# Nanobody designs against a Nostoc VapC family toxin

A tryptophan ends the chain of this target, a type II toxin-antitoxin system VapC family toxin from an unclassified Nostoc, and its large indole ring lay at the binding site. The sequence may represent one domain of the protein. The binder was a nanobody of 125 residues. All structures and binding outcomes described here were computed, and none was measured.

Target sequence: MIVDPLNDILLSPASYWEIAIKVSIGKYQIPGNFETWMEHQIQVNELEILPIKVAHAAVIVTLPFHHKDPFDRLLVAQALTEKIPIISVDAALDNYPVTRYW

Starting nanobody: QVQLVESGGGSVQAGGSLRLSCVASGDTLRILFMGWFRQAPGKEREGVAALSVNLGTTYYADSVKGRFTVSLDNAKNTVYLQMNSLKPEDTALYYCAALVNTAEDPKDRNLEMYWGQGTQVTVSA

Co-folded model of the target and the binder:
Amino acid sequence: MIVDPLNDILLSPASYWEIAIKVSIGKYQIPGNFETWMEHQIQVNELEILPIKVAHAAVIVTLPFHHKDPFDRLLVAQALTEKIPIISVDAALDNYPVTRYW
Amino acid sequence: QVQLVESGGGSVQAGGSLRLSCVASGDTLRILFMGWFRQAPGKEREGVAALSVNLGTTYYADSVKGRFTVSLDNAKNTVYLQMNSLKPEDTALYYCAALVNTAEDPKDRNLEMYWGQGTQVTVSA
Repeated sequence: MIVDPLNDILLSPASYWEIAIKVSIGKYQIPGNFETWMEHQIQVNELEILPIKVAHAAVIVTLPFHHKDPFDRLLVAQALTEKIPIISVDAALDNYPVTRYW
Repeated sequence: QVQLVESGGGSVQAGGSLRLSCVASGDTLRILFMGWFRQAPGKEREGVAALSVNLGTTYYADSVKGRFTVSLDNAKNTVYLQMNSLKPEDTALYYCAALVNTAEDPKDRNLEMYWGQGTQVTVSA
């Protein structure tokens, strides 16, 4: 659950990895093949991929455990490193120095 | 500008269901996310559900997962909240919300939250 405040939405690989997991366990449904669907969504919505850098992973090493979900921890690390806000319904993320919408 | 109008609130007994609707109008092409917040008496407004307009992906507060479903009808610019297995703790004023990029220049970013007027949901024991 990451959205960049730029004109184009930045999509973390952590986000589409989490979507894939939800599909695999039946908690989210998509039309047809995941790879085709995801690539199409990236193309038509002009999403920009925010790659996972070593610098992002390095932040996780010292990141306090206000939240334990590894996907959310990576999204927070990317947001802190790149100085971008995060979109999340999880108010526990307010314990980090990130700007959170929702 | 974006205007949001909610409907579908009401009273129901615990275990019951309600469906909320929210019609968006105005500059709806700049909406990034739509969804729902709620505010119970004496509490802060809290996020309940969000839907990415671009991806169609949905996100829920832990307290409502498995019971509430958010969905979007793009043709009608309408977001829905299907609320099942309602509990007295779900009693609140429910607000439709939209996260919109209001910047005129594509190089700028100006994210703003737009709010509806709220619709009351009351769940009796």

Numbering runs sequentially along each chain and follows no antibody scheme. In the starting model, binder F33, F37, A50, A97 and M113 gathered around the target's terminal W102. CDR2 lay against target I19, Y28, Q41, N45 and L47, while CDR3 reached target D4, P5, D8, I87 and Y101. Each mutant was made from the best design so far and compared with it.

## L55F, E104R and R109S

This mutant came out ahead in the prediction, and its changes were carried forward. In CDR2, L55 had contacted target Q41 and L47. The larger F55 also reached I19, W37 and M38 and formed a backbone hydrogen bond to Y28, suggesting that its ring filled a mostly hydrophobic hollow. In CDR3, R109 had lain along target D4 and P5, bonding to the P5 and D8 backbone, whereas S109 bonded to the N7 backbone and touched I9. Position 104 made no lasting contact with either side chain. No change could be credited alone.

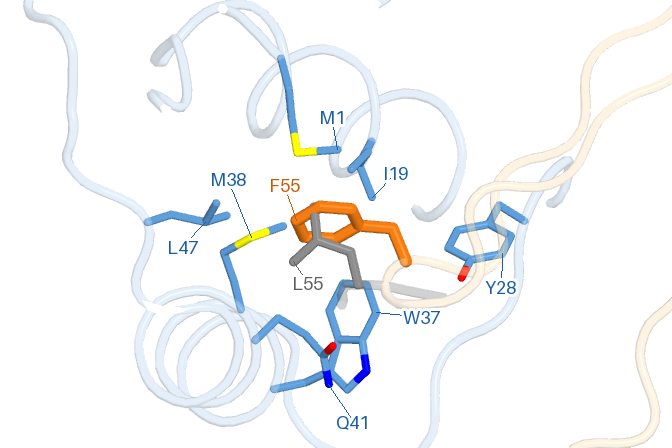
L55F beside target I19, W37, M38, Q41 and L47, with the old side chain gray, the new one orange and target residues blue. Here and below, any dashes link polar atoms that lie close in one sampled model; the text goes by what most predictions agree on, which may be fewer bonds.

## Y59F, A98V and D108G

Predicted binding was essentially unchanged, and the mutant was set aside. In CDR2, F59 met target V89 as the tyrosine had, so the hydroxyl seemed dispensable. In CDR3, position 98 still only grazed target W102. G108 gave up most of the aspartate's contact with target N7, while binder K107 gained a salt bridge to target E48.

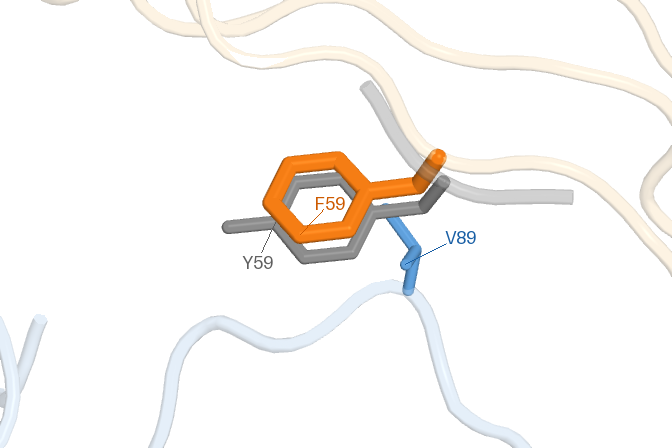
Y59F beside target V89.

## D108Y

D108Y came out level with the best design so far and was not kept. The CDR3 aspartate had rested against target N7, but the tyrosine only skimmed P5, L6 and N7. Neighboring binder S109 also lost some of its contacts with target N7 and I9, which hinted that this stretch could loosen at little cost.

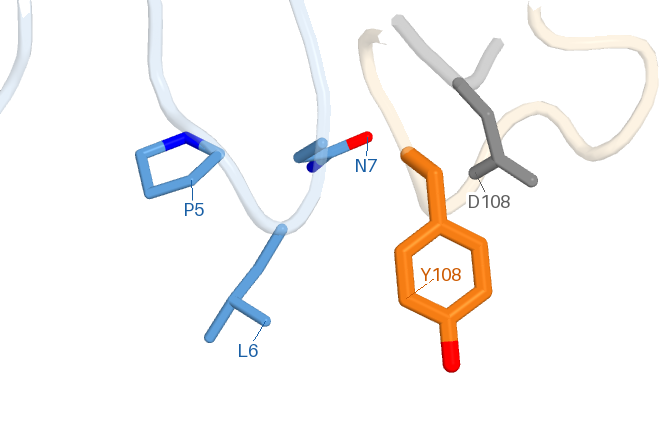
D108Y near target P5, L6 and N7, with the old binder laid onto the new pose.

## L32V, P106Y and D108L

Together these changes were predicted to destabilize the complex greatly. Beforehand, L32 in CDR1 had brushed target I9 and I87, and in CDR3 P106 had brushed E46 while D108 contacted N7. The mutant could not be placed reliably, so its contacts were unknown. Losing the proline's rigid ring may have altered the loop, but the cause was not isolated.

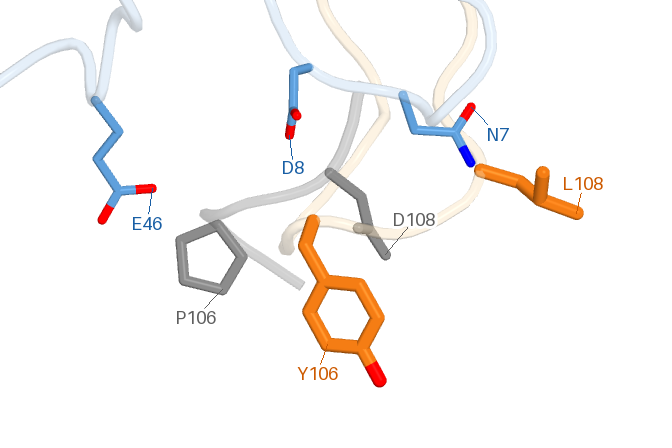
D108L and P106Y near target N7, D8 and E46, with the mutant laid onto the earlier design's pose.

## A98P, P106L and S109N

This CDR3 mutant fell far behind in the prediction, with no dependable binding geometry. S109 had hydrogen-bonded to the target N7 backbone, whereas A98 and P106 had only lightly touched target W102 and E46, respectively. Adding one proline and removing another could have reshaped the loop that presented those contacts.

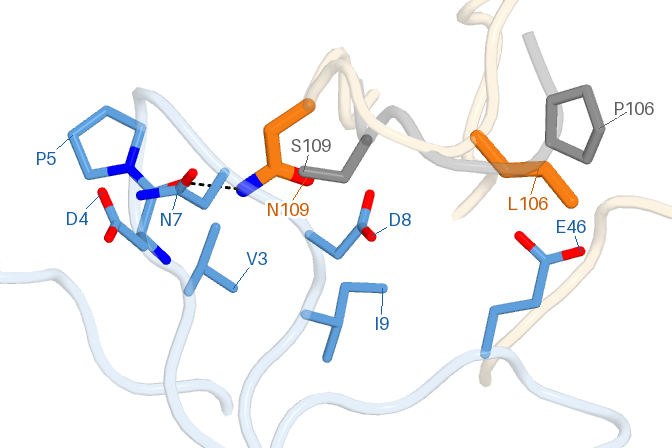
S109N and P106L with target N7, D8, I9 and E46.

## F55L, L99G and D108N

A much weaker binder was expected from this combination, and its position on the target was unresolved. It removed the CDR2 ring from the hollow around target W37 and M38, along with the CDR3 leucine that had covered target I87 and W102. Thinning two hydrophobic contacts at once plausibly cost more than the modest change at position 108, beside target N7.

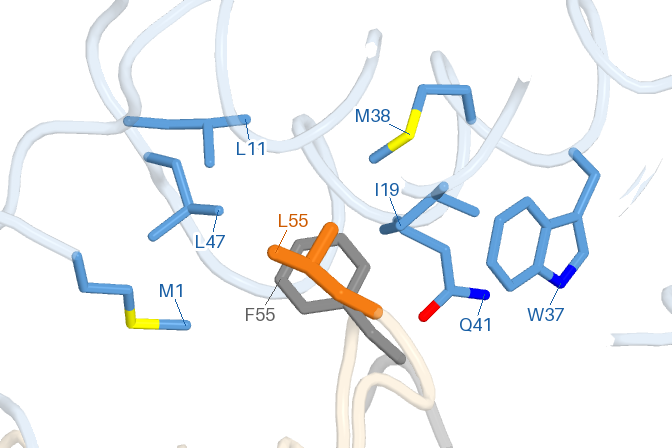
F55L among target I19, W37, M38, Q41 and L47.

## N54R

N54R was predicted to weaken binding and was dropped. In CDR2, both asparagine and arginine touched and hydrogen-bonded to target N45, so the local contacts did not explain the result. Elsewhere, binder A49 and A97 gained contact with target W102, but A50, S109 and L111 lost V89, I9 and I87, respectively. The long, charged side chain may have disturbed the wider fit.

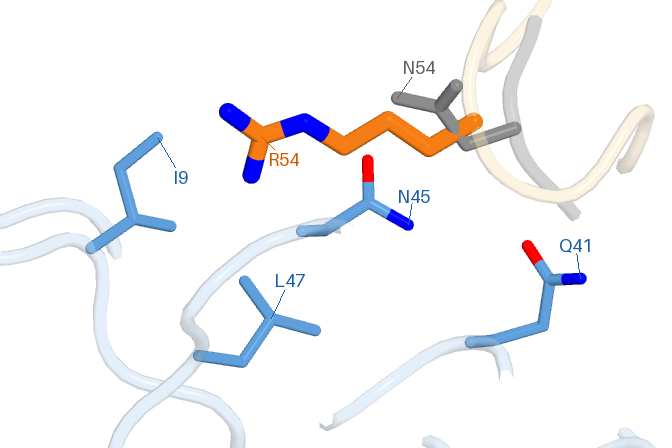
N54R near target Q41, N45 and L47.

## F55L, D105N and S109Y

The prediction showed no clear gain or loss, and the best design so far stood. L55 kept target Q41 and the backbone bond to Y28 but lost the rest of the hollow. In CDR3, position 105, previously free, gained a backbone hydrogen bond to target N7, while Y109 lay against N7 and P85 without the serine's bonds. The binder also shifted, and the new arrangement may have compensated for the missing ring.

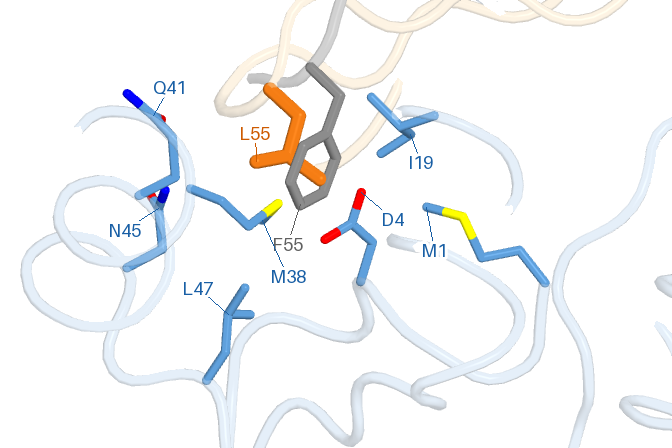
F55L with target I19, M38, Q41 and L47.

## M34I, G56R and K107V

These changes were predicted to diminish binding. G56 in CDR2 and K107 in CDR3 had made backbone hydrogen bonds to target Y28 and E46, respectively, and neither replacement held any lasting contact. Position 34 in CDR1 stayed marginal to target W102. The binder moved and F55 lost target I19, perhaps because arginine could not take the place of a compact, flexible glycine.

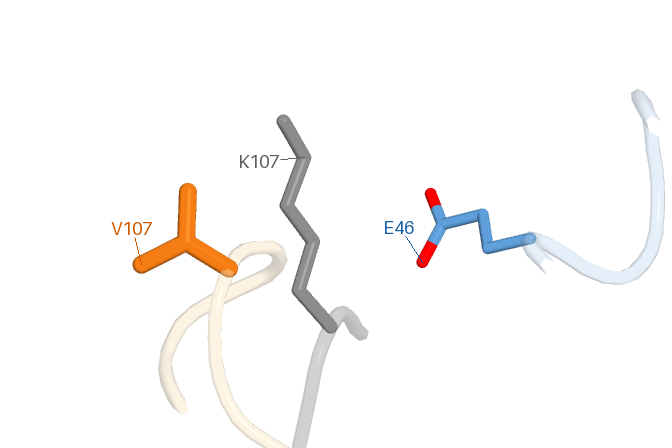
K107V beside target E46.

## N101M, A103G and L111P

This CDR3 mutant was expected to be a stronger binder and became the best design so far. Binder N101 had scarcely reached target I9, but the longer, nonpolar methionine settled against it. L111 had contacted target I87 and Y101, and P111 kept Y101 while exchanging I87 for V3. Position 103 stayed clear of the target. Better hydrophobic pairing may have outweighed losses elsewhere, including a backbone bond between binder S109 and target N7, though the changes were not tested separately.

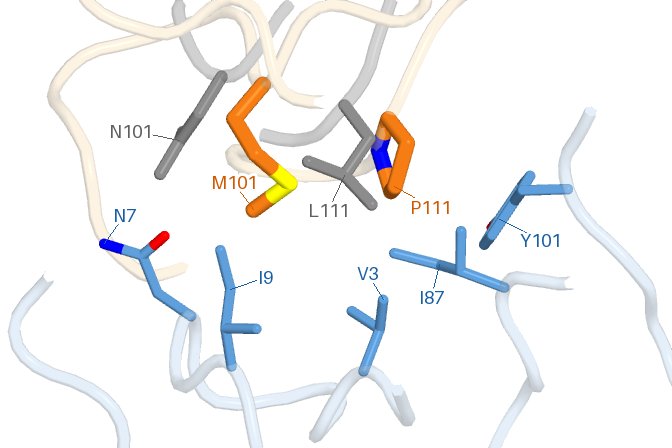
L111P and N101M with target V3, I9, I87 and Y101.

## L32V, T58L and A97P

The mutant came out behind in the prediction. Shortening L32 in CDR1 to valine left only a faint contact with target I9. In CDR3, P97 met target W102 more fully than alanine had, and position 58 in CDR2 remained away from the target. Lost reach toward I9 or backbone strain from the proline could each have contributed.

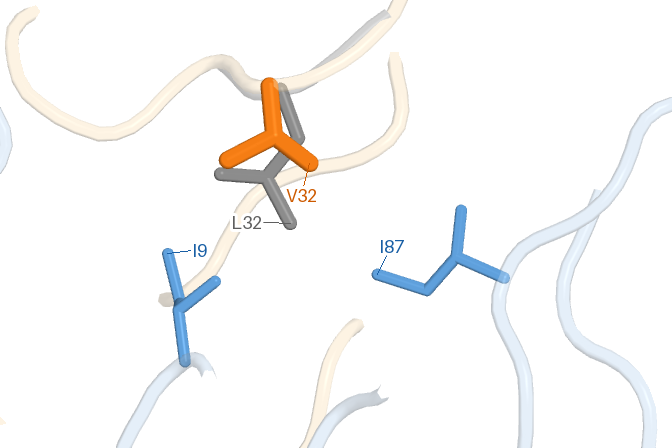
L32V near target I9 and I87.

## N54K, F55L and S109Y

Predicted binding weakened with these changes. F55 had by now been enclosed by target M1, L11, I19, W37, M38, Q41 and L47, whereas leucine retained only the backbone bond to Y28. K54 added contact with target M1 and a backbone bond to N45. Position 109 stayed against target N7, and binder P111 lost target V3. The vacated hollow was a plausible cause, although F55L and S109Y had been tolerated in an earlier background with D105N.

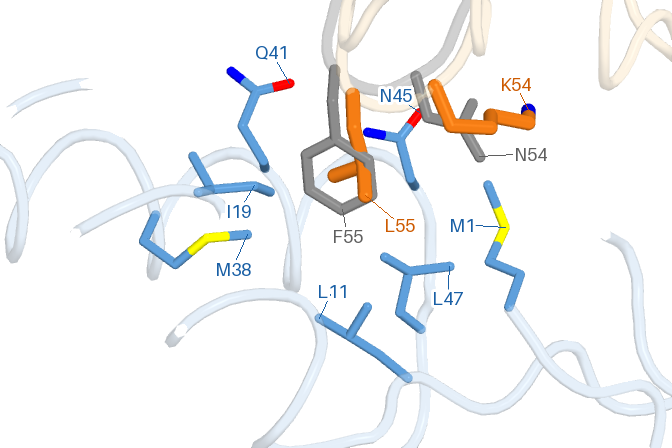
F55L and N54K with target M1, L11, I19, M38, Q41, N45 and L47.

## P106Y, P111L and M113F

These CDR3 changes were predicted to weaken binding severely, leaving no trustworthy model of the complex. P106 had skimmed target P5, L6 and N7, P111 had met V3 and Y101, and M113 had lain against W102. Leucine at 111 had served in earlier designs, which pointed toward the new aromatic residues or the combined loss of both prolines.

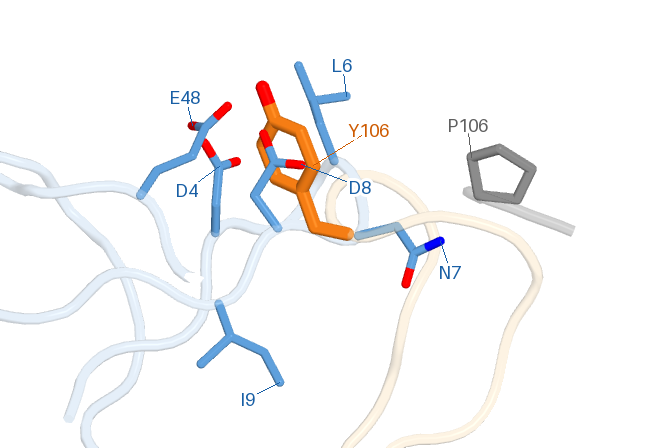
P106Y near target L6, N7 and D8, with the mutant laid onto the earlier design's pose.

## M113K

M113K made little difference to predicted binding and was not adopted. Like methionine, the CDR3 lysine lay against target W102, presumably through its aliphatic stem, and it added a hydrogen bond to that residue's backbone. Binder A50 also regained target V89. The added contacts brought no evident benefit, possibly because a charged group is costly to remove from water.

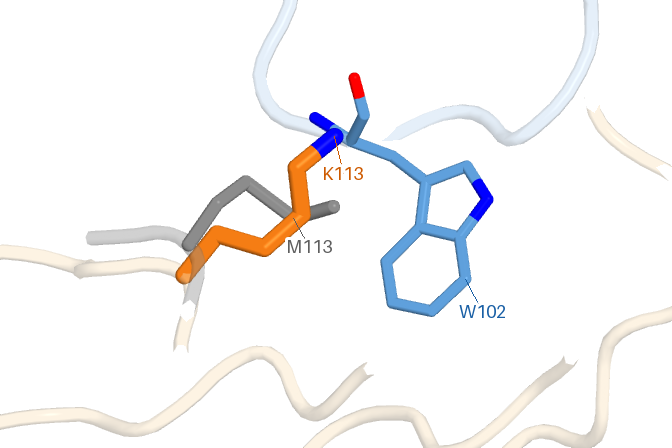
M113K beside target W102.

## G56I

G56I was predicted to destabilize the complex. The CDR2 glycine had lightly touched target Y28, and isoleucine lost even that, although binder N54 gained a hydrogen bond to target N45. As with the G56R mutant, the result suggested that the loop favored glycine's small size or backbone freedom here.

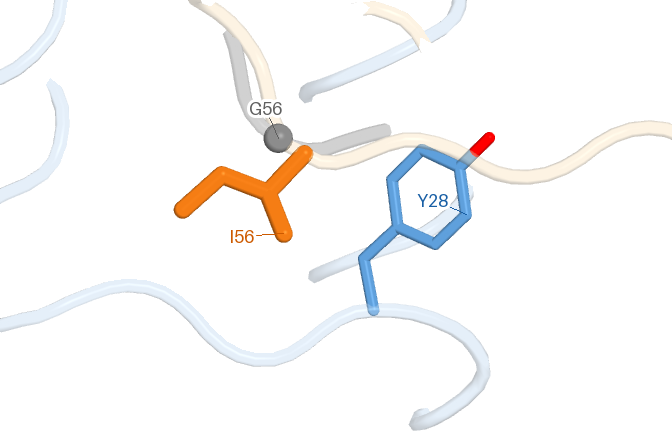
G56I beside target Y28.

## G35A, A50S and F55Y

This mutant was expected to be a far weaker binder, and no reliable pose emerged. G35 in CDR1 had just reached target W102, A50 in CDR2 had lain against it, and F55 had filled the hollow around target W37 and M38. The changes could have crowded the tryptophan and put hydroxyl groups into two largely nonpolar sites, but their effects were inseparable.

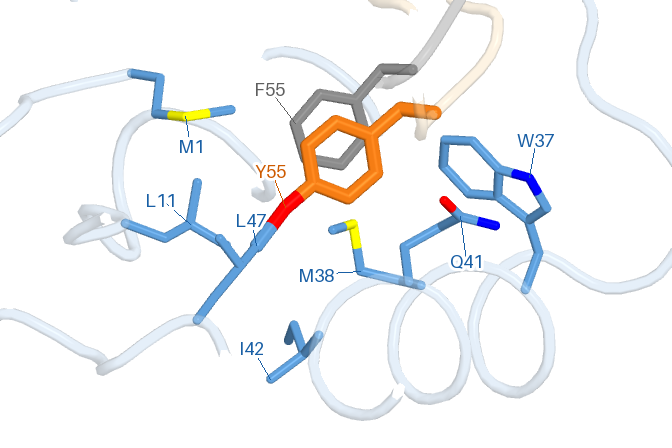
F55Y among target M1, L11, W37, M38, Q41 and L47.

## S52N

S52N was predicted to boost binding and was carried forward. The CDR2 serine had made no persistent target contact, and asparagine only grazed target M1. The gain belonged to this single change, yet so slight a contact hardly explained it. An effect on the shape of CDR2 was one possibility.

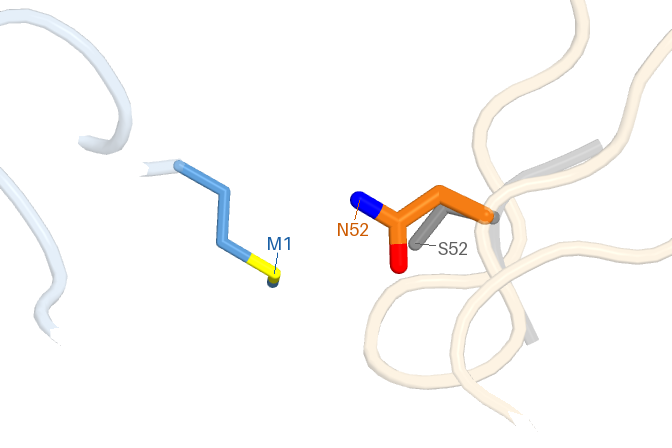
S52N beside target M1.

## F33K, Y59F and N110H

The prediction put this mutant far behind, without a credible placement on the target. F33 in CDR1 had spanned target I87, V89 and W102, a nonpolar surface poorly suited to a charged lysine. Y59F, beside target V89, had been tolerated earlier, and N110 in CDR3 had only brushed target N7 and Y101. F33K was therefore the likeliest cause, though it was not tested alone.

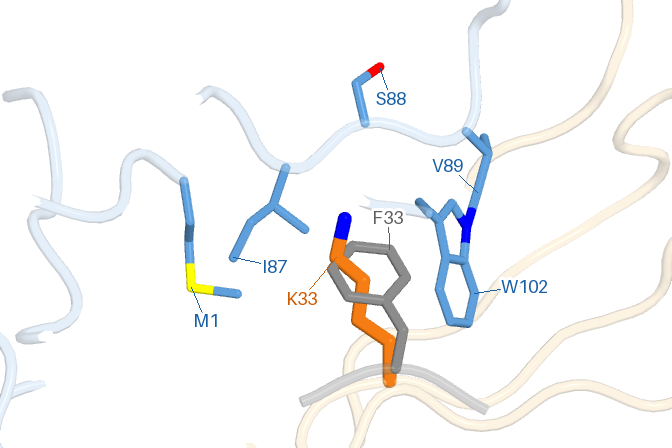
F33K with target I87, V89 and W102.

## The final design

The best design overall carried S52N, L55F, N101M, A103G, E104R, R109S and L111P. It came out far ahead of the starting nanobody in the prediction, and its modelled interface was moderately confident.

Final sequence: QVQLVESGGGSVQAGGSLRLSCVASGDTLRILFMGWFRQAPGKEREGVAALNVNFGTTYYADSVKGRFTVSLDNAKNTVYLQMNSLKPEDTALYYCAALVMTGRDPKDSNPEMYWGQGTQVTVSA

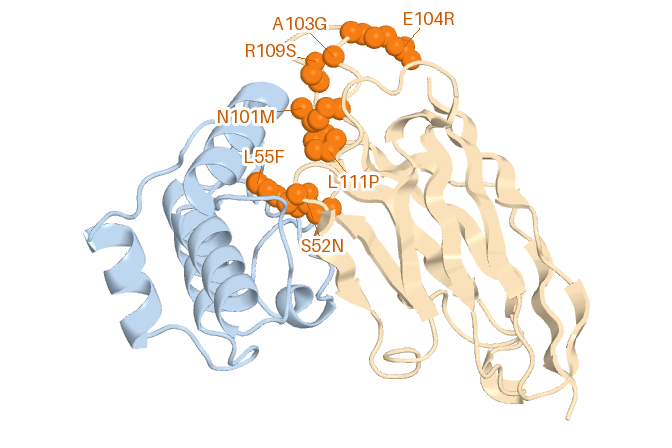
The whole final complex, with the target pale blue, the binder pale orange and side chains that differ from the start as orange spheres.

## What the target wanted from a binder

The predictions favored nonpolar cover for target W102 and nearby I87, V89 and Y101, supplied by binder F33, F37, A50, Y59, A97, L99, P111 and M113. Binder position 113 accepted lysine as well as methionine. At the hollow lined by target L11, I19, W37, M38 and L47, they favored phenylalanine at binder position 55, with leucine tolerated in only one of its reintroductions. Nearby, binder T57 met target I19 and Y28, and single changes supported asparagine at 52 over serine, asparagine at 54 over arginine and glycine at 56 over isoleucine.

Along the target's N-terminal stretch, the favored design placed binder M101 against I9 and P111 against V3, with backbone hydrogen bonds from binder P106 and S109 to target N7. Binder position 108 tolerated both glycine and tyrosine.

The predictions argued against bulky residues at binder position 56 and arginine at 54. Less certainly, because these changes came in combinations, they disfavored shortening binder L32 or L99, replacing P106, and introducing charge at 33 or hydroxyl groups at 50 and 55.